# Designing a small binder for ferrous iron transport protein A

How can a small protein grip a surface that is part exposed backbone, part greasy patch and part charged loop? Backbone wants hydrogen bonds, nonpolar groups want cover, and charges want a partner or water. That is the problem posed by this site on ferrous iron transport protein A from Actinomycetes. All structures and binding effects here come from computer models, with nothing measured.

The target sequence: MAAMTDTSHSDPAAPADRQATEHILGRSLNQTWPAGALPPGTRVTVVPDMNGNGGWQVEFPGTIDAMGAPEPNEHAQALTDELKYWVAFDEPQYDTAGEGPYRKAQIWGRYLKPAGES

Our starting binder, 73 residues long: MELDLIIPAKNENGEAVQLKVRIYIDEDGYPHPEVSPFGIDDDPEKYSKAIEEKYERIIKNMPKIIEFLLDLL

This is the structural model for those sequences.
């Protein structure tokens, strides 16, 4: 068994972001990681929606963030068993309306490509 | 000192939406919260209850939120 790739590249802001977000949401963020989900610290590329319906203009790199475990995507157009992941962006990003910048978001699993051989 | 995240929410009908949240604390110490829809469909009337709820929660919890943000320093 190889030692776990402990890539604690978690954003140091994650605890504060979690606490603030929980107060805004009025609920706790789940900290129990689903089996088979991308673990915190996983490098990903956030990709824009092919039809332009998403909120991002370009691809950009980020990291699965530890502020909360991924949650089921309950949107009507969600893929079967799709998760939403908290992603900390390498650089703050502007949305398609030019607003921002933003540095974290829940990103639908279909828009995440794990960093790897391509 | 800022909070600048995209967070989940649900509208009055229970439909999943996402909201843009920014909280900027100016040099005089006054907070400037903003809540608006995220995504291509940003008709505010479709999100009005979710926006109002999150905005009210931000105002109610502002001292705590500021405290959390200061812990980053």

The binder's first strand pairs with the target's backbone around Arg103 and Lys104, while its helix lies against the target's helix from Ala16 to Leu25. We make replacements in the binder and compare each design with the best so far, the working design.

## 1. D4S+G39V

Asp4 packs on the target's Tyr102 and forms a salt bridge with its Arg103; Gly39, in a loop, grazes the target's Gly55. Predicted binding is stronger, and this becomes the working design. Ser4 keeps the packing and a backbone hydrogen bond to Arg103, while Val39 makes no steady contact. The salt bridge seems dispensable, but the contacts do not explain the gain.

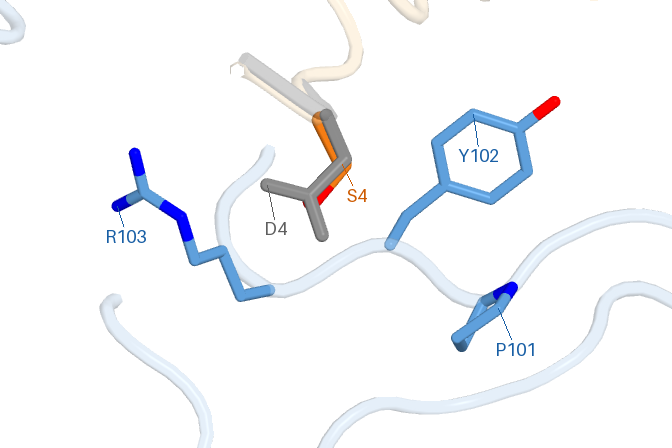
D4S beside the target's Tyr102 and Arg103, with the old side chain gray, the new one orange and target residues blue. These views use one predicted model apiece and draw its polar contacts as dashes; the text counts only contacts that most of the models share.

## 2. I6V+F68L

Ile6 sits against the target's Trp56, Tyr102 and Ala105, and the helix residue Phe68 against its Gln19, Ala20 and His23. Predicted affinity hardly moves, so we keep neither replacement. Val6 loses Tyr102 but preserves backbone bonds to Lys104 and Gln106. Leu68 releases His23, which now hydrogen-bonds to the binder's Asn61, perhaps in compensation.

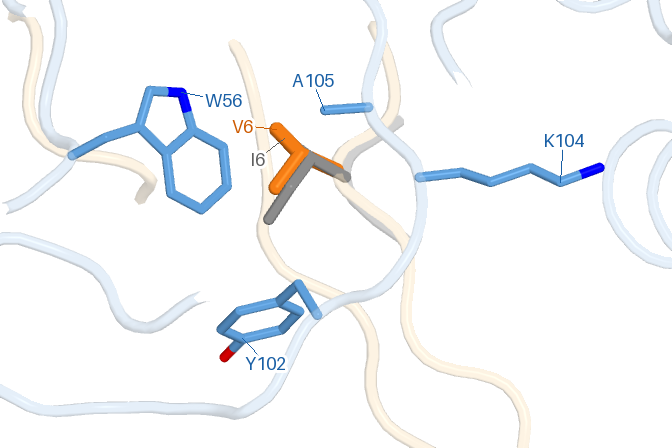
I6V with the target's Trp56, Tyr102 and Ala105.

## 3. I6L+F38G+I40V

Besides Ile6, we change two loop residues: Phe38, which covers the target's Gly55 and Trp56, and Ile40, which touches its Asn53 and Trp108. Predicted binding is much weaker. Leu6 loses its backbone bonds, Gly38 holds nothing, and Val40 only brushes the target's His75. Strand pairing and nonpolar cover go together, and either loss could matter.

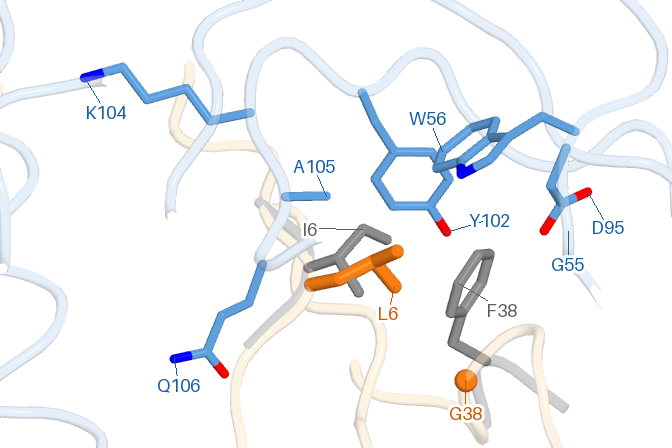
I6L and F38G near the target's Gly55, Trp56 and Tyr102.

## 4. I7F+K54M

Ile7 rests on the target's Trp86, and the helix residue Lys54 on its Ile24 and Leu25. The result is lower predicted affinity. Phe7 leaves Trp86 for the target's Thr21, Ile24 and Leu25, while Met54 keeps only Ile24. The ring may be too bulky for the spot beside the tryptophan.

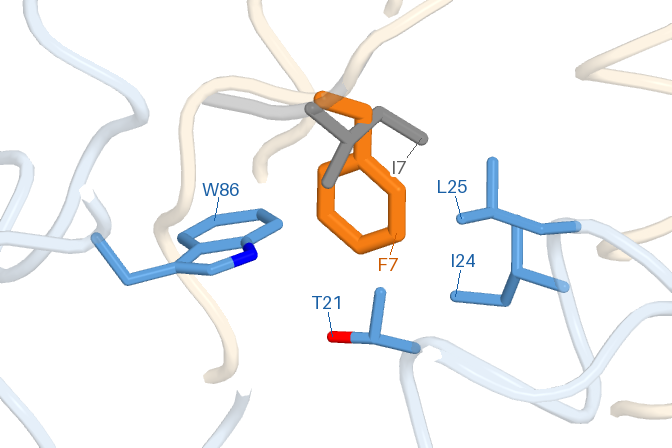
I7F among the target's Thr21, Ile24, Leu25 and Trp86.

## 5. I7F+R22Q+F68Y

Ile7 and Phe68 change along with Arg22, which lies on the target's Gly100 and Tyr102. Predicted binding is weaker. Gln22 adds hydrogen bonds to the target's backbone, and Tyr68 loses Ala20. Phe7 again abandons Trp86, making it the common suspect.

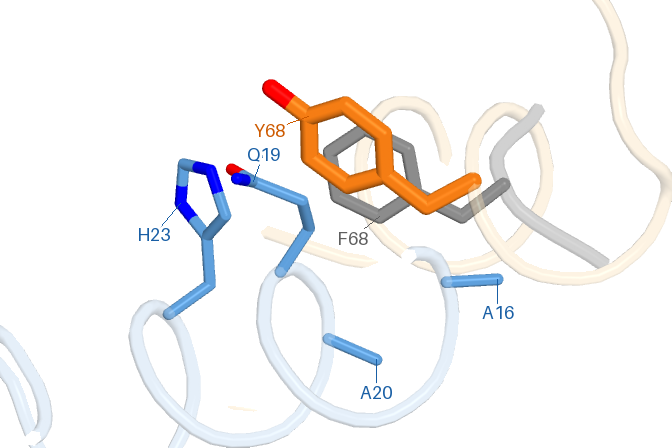
F68Y beside the target's Gln19, Ala20 and His23.

## 6. I6L+I58V

Ile6 helps pair the strands, and Ile58 touches the target's Ile24. Predicted affinity falls. Val58 keeps its contact, but Leu6 loses Trp56 and, once more, the backbone bonds. Isoleucine and valine branch next to the backbone and favor extended strands, which may be what leucine lacks here.

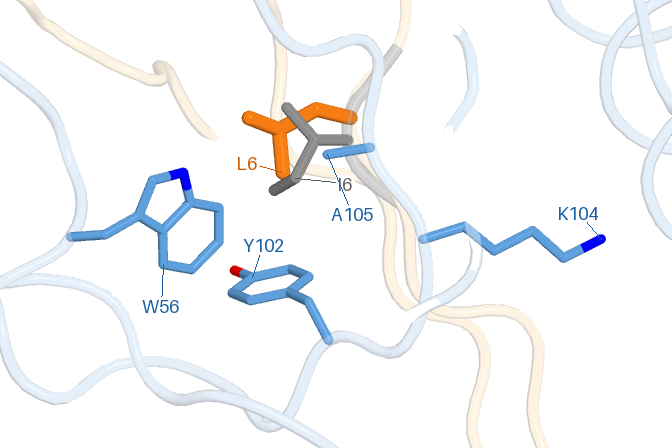
I6L with the target's Trp56, Tyr102 and Lys104.

## 7. K20I+I65V

Lys20 forms salt bridges with the target's Asp95 and Glu99 and leans on its Tyr102; Ile65 touches its Ala20 and Ile24. Here predicted binding is far weaker. Ile20 keeps only Tyr102, and Val65 only Ala20. Leaving two carboxylates without their positive partner is probably costly, though the helix loses packing too.

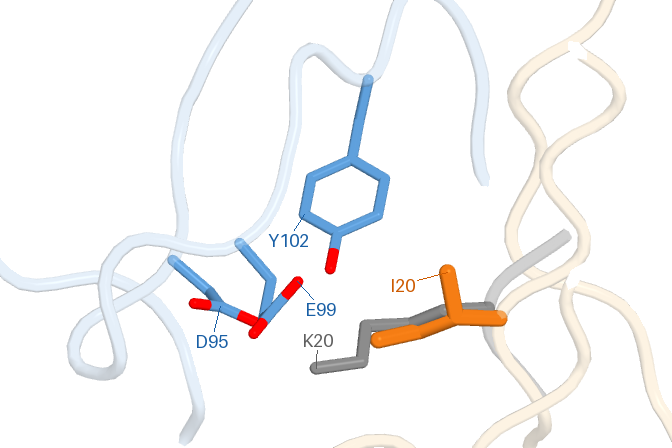
K20I facing the target's Asp95, Glu99 and Tyr102.

## 8. V17L+F68L+L72S

Val17 has no steady target contact, Phe68 lies on the target's helix, and Leu72 touches its Ala13 and Ala16. Predicted affinity is higher, and all three replacements are carried forward. Leu17 stays off the target, Ser72 grazes Ala16, and Leu68 again gives way to the bond between the binder's Asn61 and the target's His23. That bond also appeared in design 2 without a gain, so the cause remains unclear.

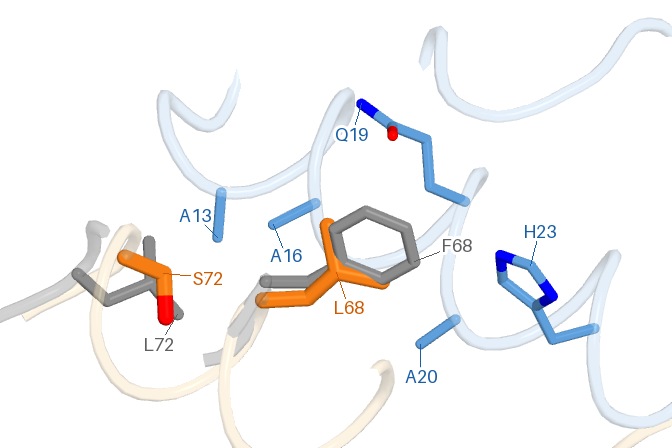
F68L and L72S along the target's Ala13, Ala16, Ala20 and His23.

## 9. S4W+L5D+L68N

Ser4 and Leu5 contact the target's Tyr102, Arg103 and Lys104, and Leu68 its Gln19 and Ala20. Predicted binding becomes much weaker, and no reliable bound arrangement emerges. Tryptophan may crowd the strand, and aspartate is a poor strand former, but we cannot separate the three effects.

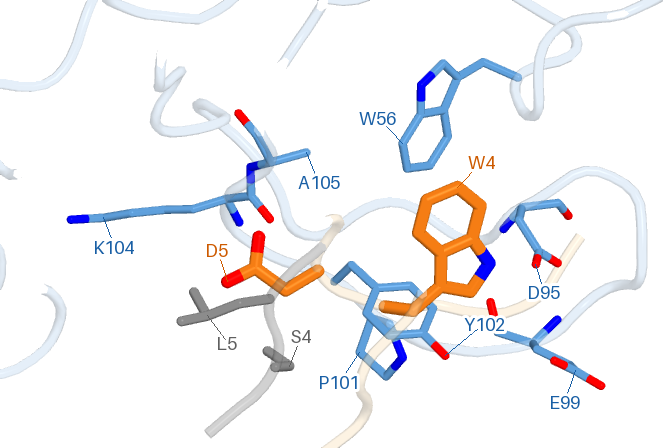
S4W and L5D laid onto the working design's pose, near the target's Tyr102 and Lys104.

## 10. E2W+I7V+R22M

Glu2 and Arg22 lightly touch the target's loop around Pro101, while Ile7 now packs on its Leu25 and Trp86. Predicted affinity drops sharply. Trp2 grazes Arg103, Val7 keeps both partners, and Met22 lies on Tyr102. The binder's Leu3 and Ile65 lose packing on the target's helix, yet these shifts hardly explain so large a drop.

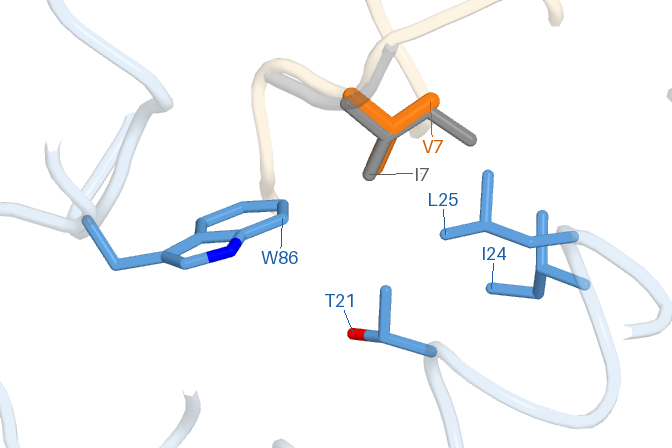
I7V beside the target's Leu25 and Trp86.

## 11. I6E+Q18M+F38Y

Ile6 and Phe38 both cover the target's Trp56, and Gln18 hydrogen-bonds to the backbone of its Gln106. Far weaker binding is predicted, with no trustworthy placement of the binder. A plausible cause is the charge of Glu6 in a nonpolar hollow, although its companions may contribute.

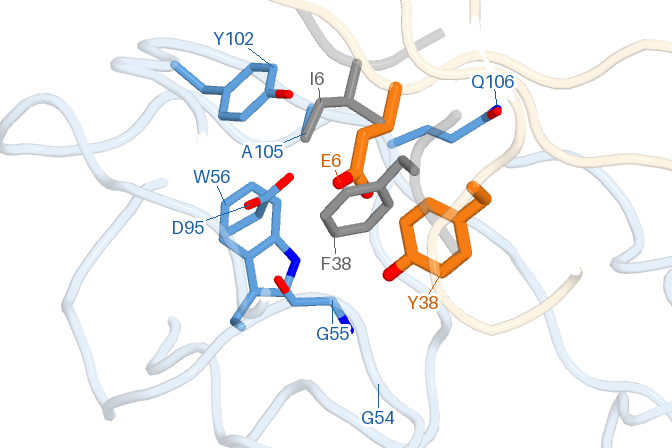
I6E and F38Y near the target's Trp56, Asp95 and Tyr102.

## 12. L3D+F38L+K54R

Leu3 packs on the target's Ala20, Phe38 on its Gly55 and Trp56, and Lys54 on its Ile24 and Leu25. Predicted affinity is much lower. Asp3 gains a salt bridge to Arg103, and Arg54 a bond to the backbone of Ile24. However, Leu38 leaves Trp56 and the binder's Ser4 loses its backbone pairing. The new polar contacts apparently cannot repay the lost packing and pairing.

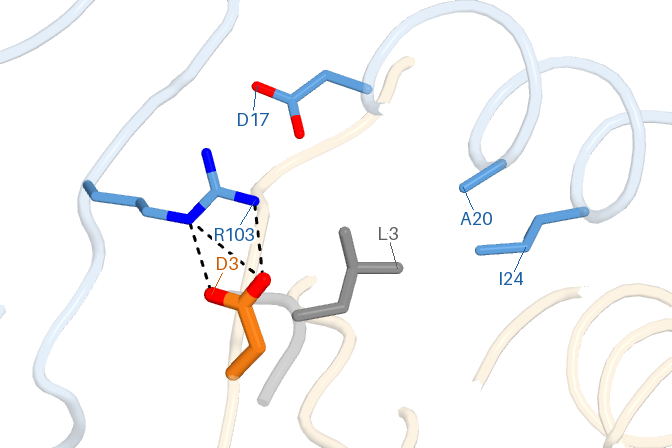
L3D with the target's Asp17, Ala20 and Arg103.

## 13. I6V+I7L+P8S

We change three strand neighbors: Ile6 in its hollow, Ile7 on the target's Leu25 and Trp86, and Pro8 on those two and its Gln106. Stronger binding is predicted, giving us a new working design. Val6 and Leu7 retain their partners, while Ser8 touches Lys84 and bonds through its backbone to Gln106. Proline has no backbone NH, so serine may extend the strand's hydrogen bonding, though nothing isolates its contribution.

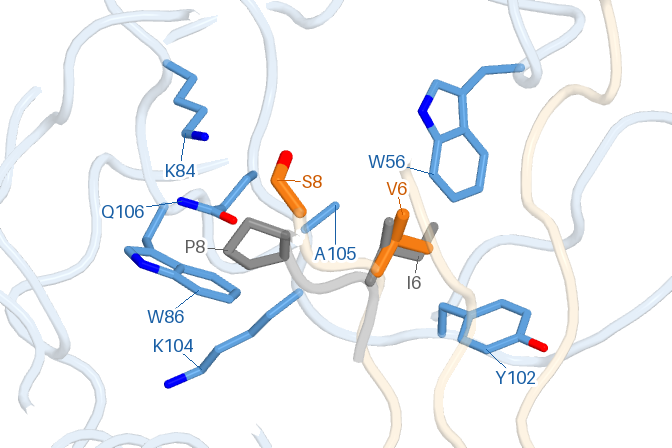
I6V and P8S with the target's Trp56, Lys84, Trp86 and Gln106.

## 14. Q18Y+L70K

Gln18 now packs on the target's Trp108, while Leu70 has no steady target contact. Predicted affinity is about the same, and the working design stands. Tyr18 keeps the packing and adds a hydrogen bond to Trp108; Lys70 stays clear. The new bond may merely replace one to water.

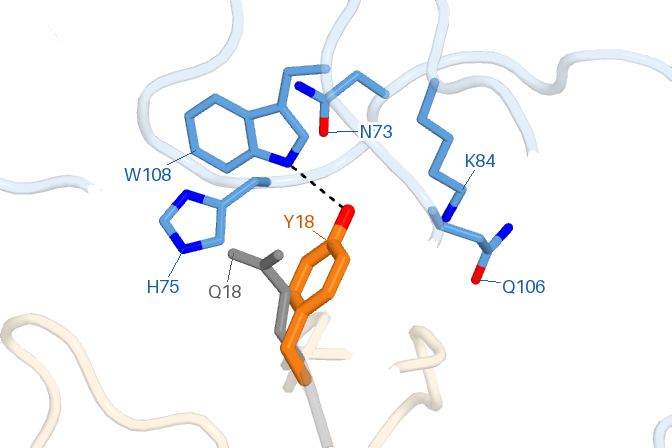
Q18Y near the target's Gln106 and Trp108.

## 15. Q18Y+E45S

Gln18, on the target's Trp108, changes with Glu45, a helix residue outside the interface. Predicted binding is far weaker, and the model cannot place the binder confidently. Since Tyr18 was just tolerated, suspicion falls on Ser45 or the combination, perhaps through a less stable helix.

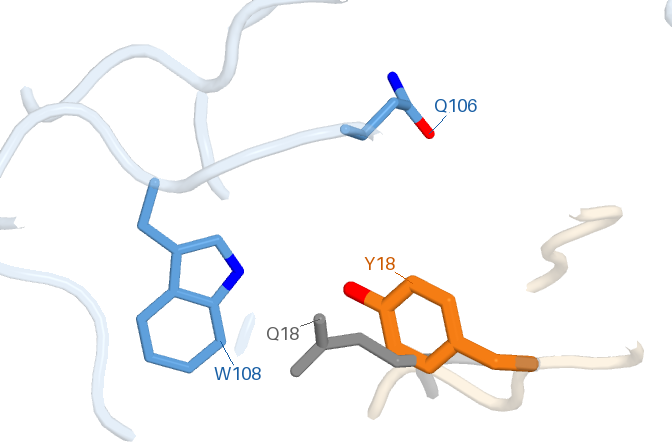
Q18Y laid onto the working design's pose, beside the target's Gln106 and Trp108.

## 16. Q18Y+P33Y+K54V

Gln18 changes alongside Pro33, which makes no steady target contact, and Lys54, on the target's Ile24 and Leu25. This combination has lower predicted affinity. Tyr18 bonds to Trp108 again, Tyr33 stays away, and Val54 loses Leu25. Either lost packing or a disturbed binder fold could be responsible.

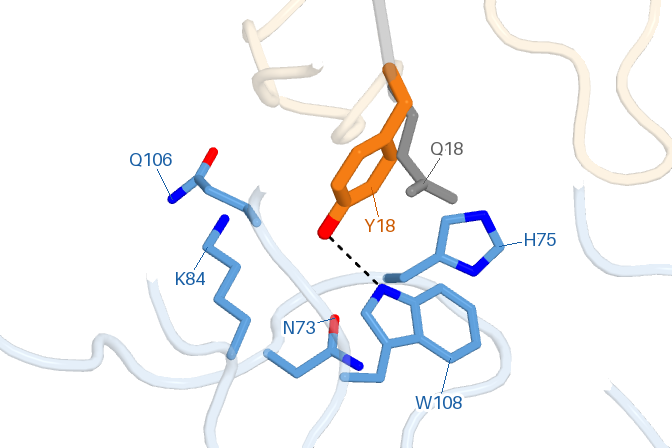
Q18Y with the target's His75, Gln106 and Trp108.

## 17. K54V+Y55K

Lys54 lies across the target's Ile24 and Leu25; its neighbor Tyr55 has no steady partner on the target. Predicted binding weakens. Val54 only skims Ile24, Lys55 makes no lasting contact, and the binder's Arg57 loses its bond to the backbone of the target's His23. The helix may be seated differently, through either replacement.

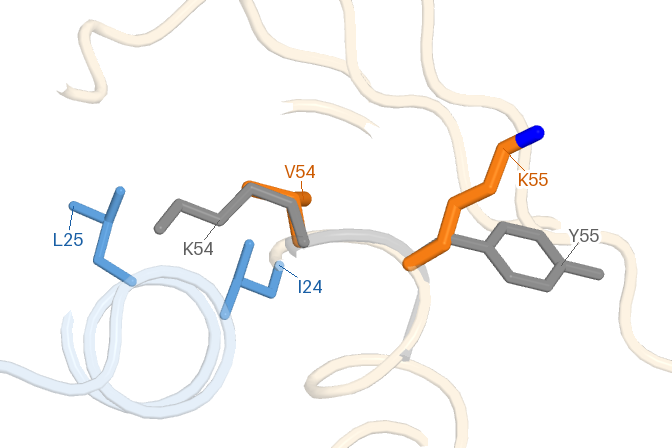
K54V beside the target's Ile24 and Leu25.

## 18. S8E+Q18Y+D41P

Ser8 contacts the target's Lys84 and Gln106, Gln18 its Trp108, and the loop residue Asp41 nothing steadily. We see much lower predicted affinity and no dependable bound structure. Glu8 may crowd the strand's end, or Pro41 may distort the loop carrying the binder's Phe38.

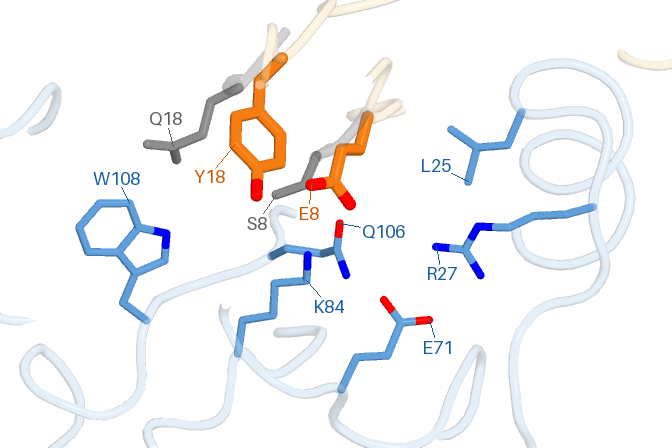
S8E and Q18Y laid onto the working design's pose, near the target's Lys84, Gln106 and Trp108.

## 19. A9V+K54V+L73Q

Ala9 grazes the target's Leu25, Lys54 packs on its Ile24 and Leu25, and Leu73 is off the interface. Predicted binding is essentially unchanged, so the working design stays. Val9 and Val54 make only glancing contacts, and Gln73 none, while the binder's Arg57 shifts onto Leu25. Valine at 54 can therefore be tolerated, suggesting that its companions mattered in designs 16 and 17.

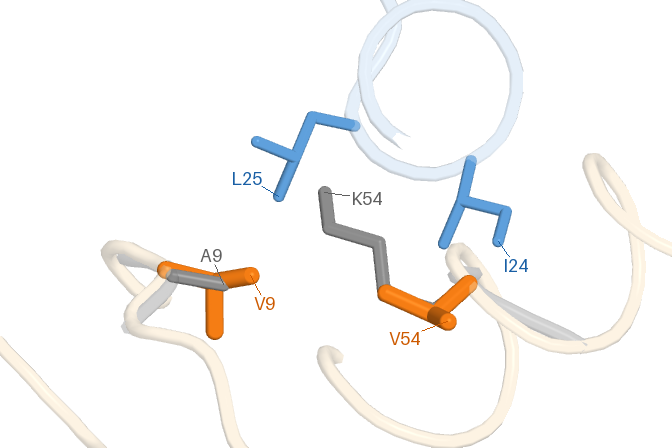
K54V and A9V near the target's Ile24 and Leu25.

## What this target wants

Design 13 is the best overall, carrying D4S+I6V+I7L+P8S+V17L+G39V+F68L+L72S. Its interface is modelled confidently, and its predicted binding is much stronger than at the start.

Its sequence: MELSLVLSAKNENGEALQLKVRIYIDEDGYPHPEVSPFVIDDDPEKYSKAIEEKYERIIKNMPKIIELLLDSL

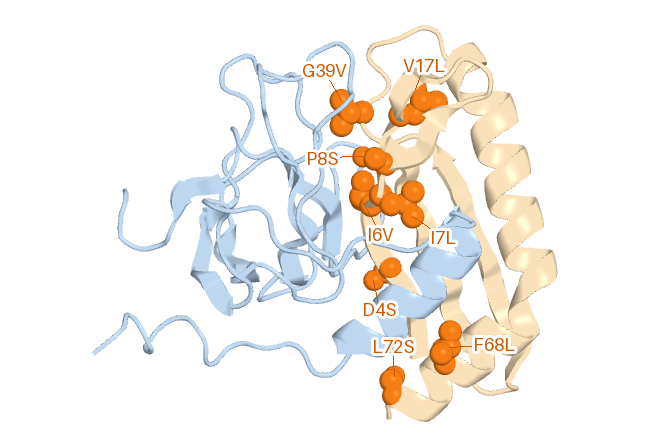
The final complex, with the target pale blue, the binder pale orange and side chains that differ from the start as orange spheres.

The predictions favor a binder strand that hydrogen-bonds along the target's Arg103 to Gln106. Serine suits binder positions 4 and 8, valine or isoleucine at 6 fits against the target's Trp56, and leucine or isoleucine at 7 meets its Leu25 and Trp86.

Around that strand, they favor keeping the binder's Lys20 opposite the target's Asp95 and Glu99, and the binder's Phe38 over the target's Trp56. The target's helix takes nonpolar packing from binder positions 3, 58 and 68, with hydrogen bonds from the binder's Arg57 and Asn61.

Since replacements came in groups, the warnings are inferences: avoid leucine or a charge at 6, phenylalanine at 7, aspartate at 3 or 5, and loss of the charge at 20 or the ring at 38. Take care, too, with residues off the interface, which may hold these contacts in place.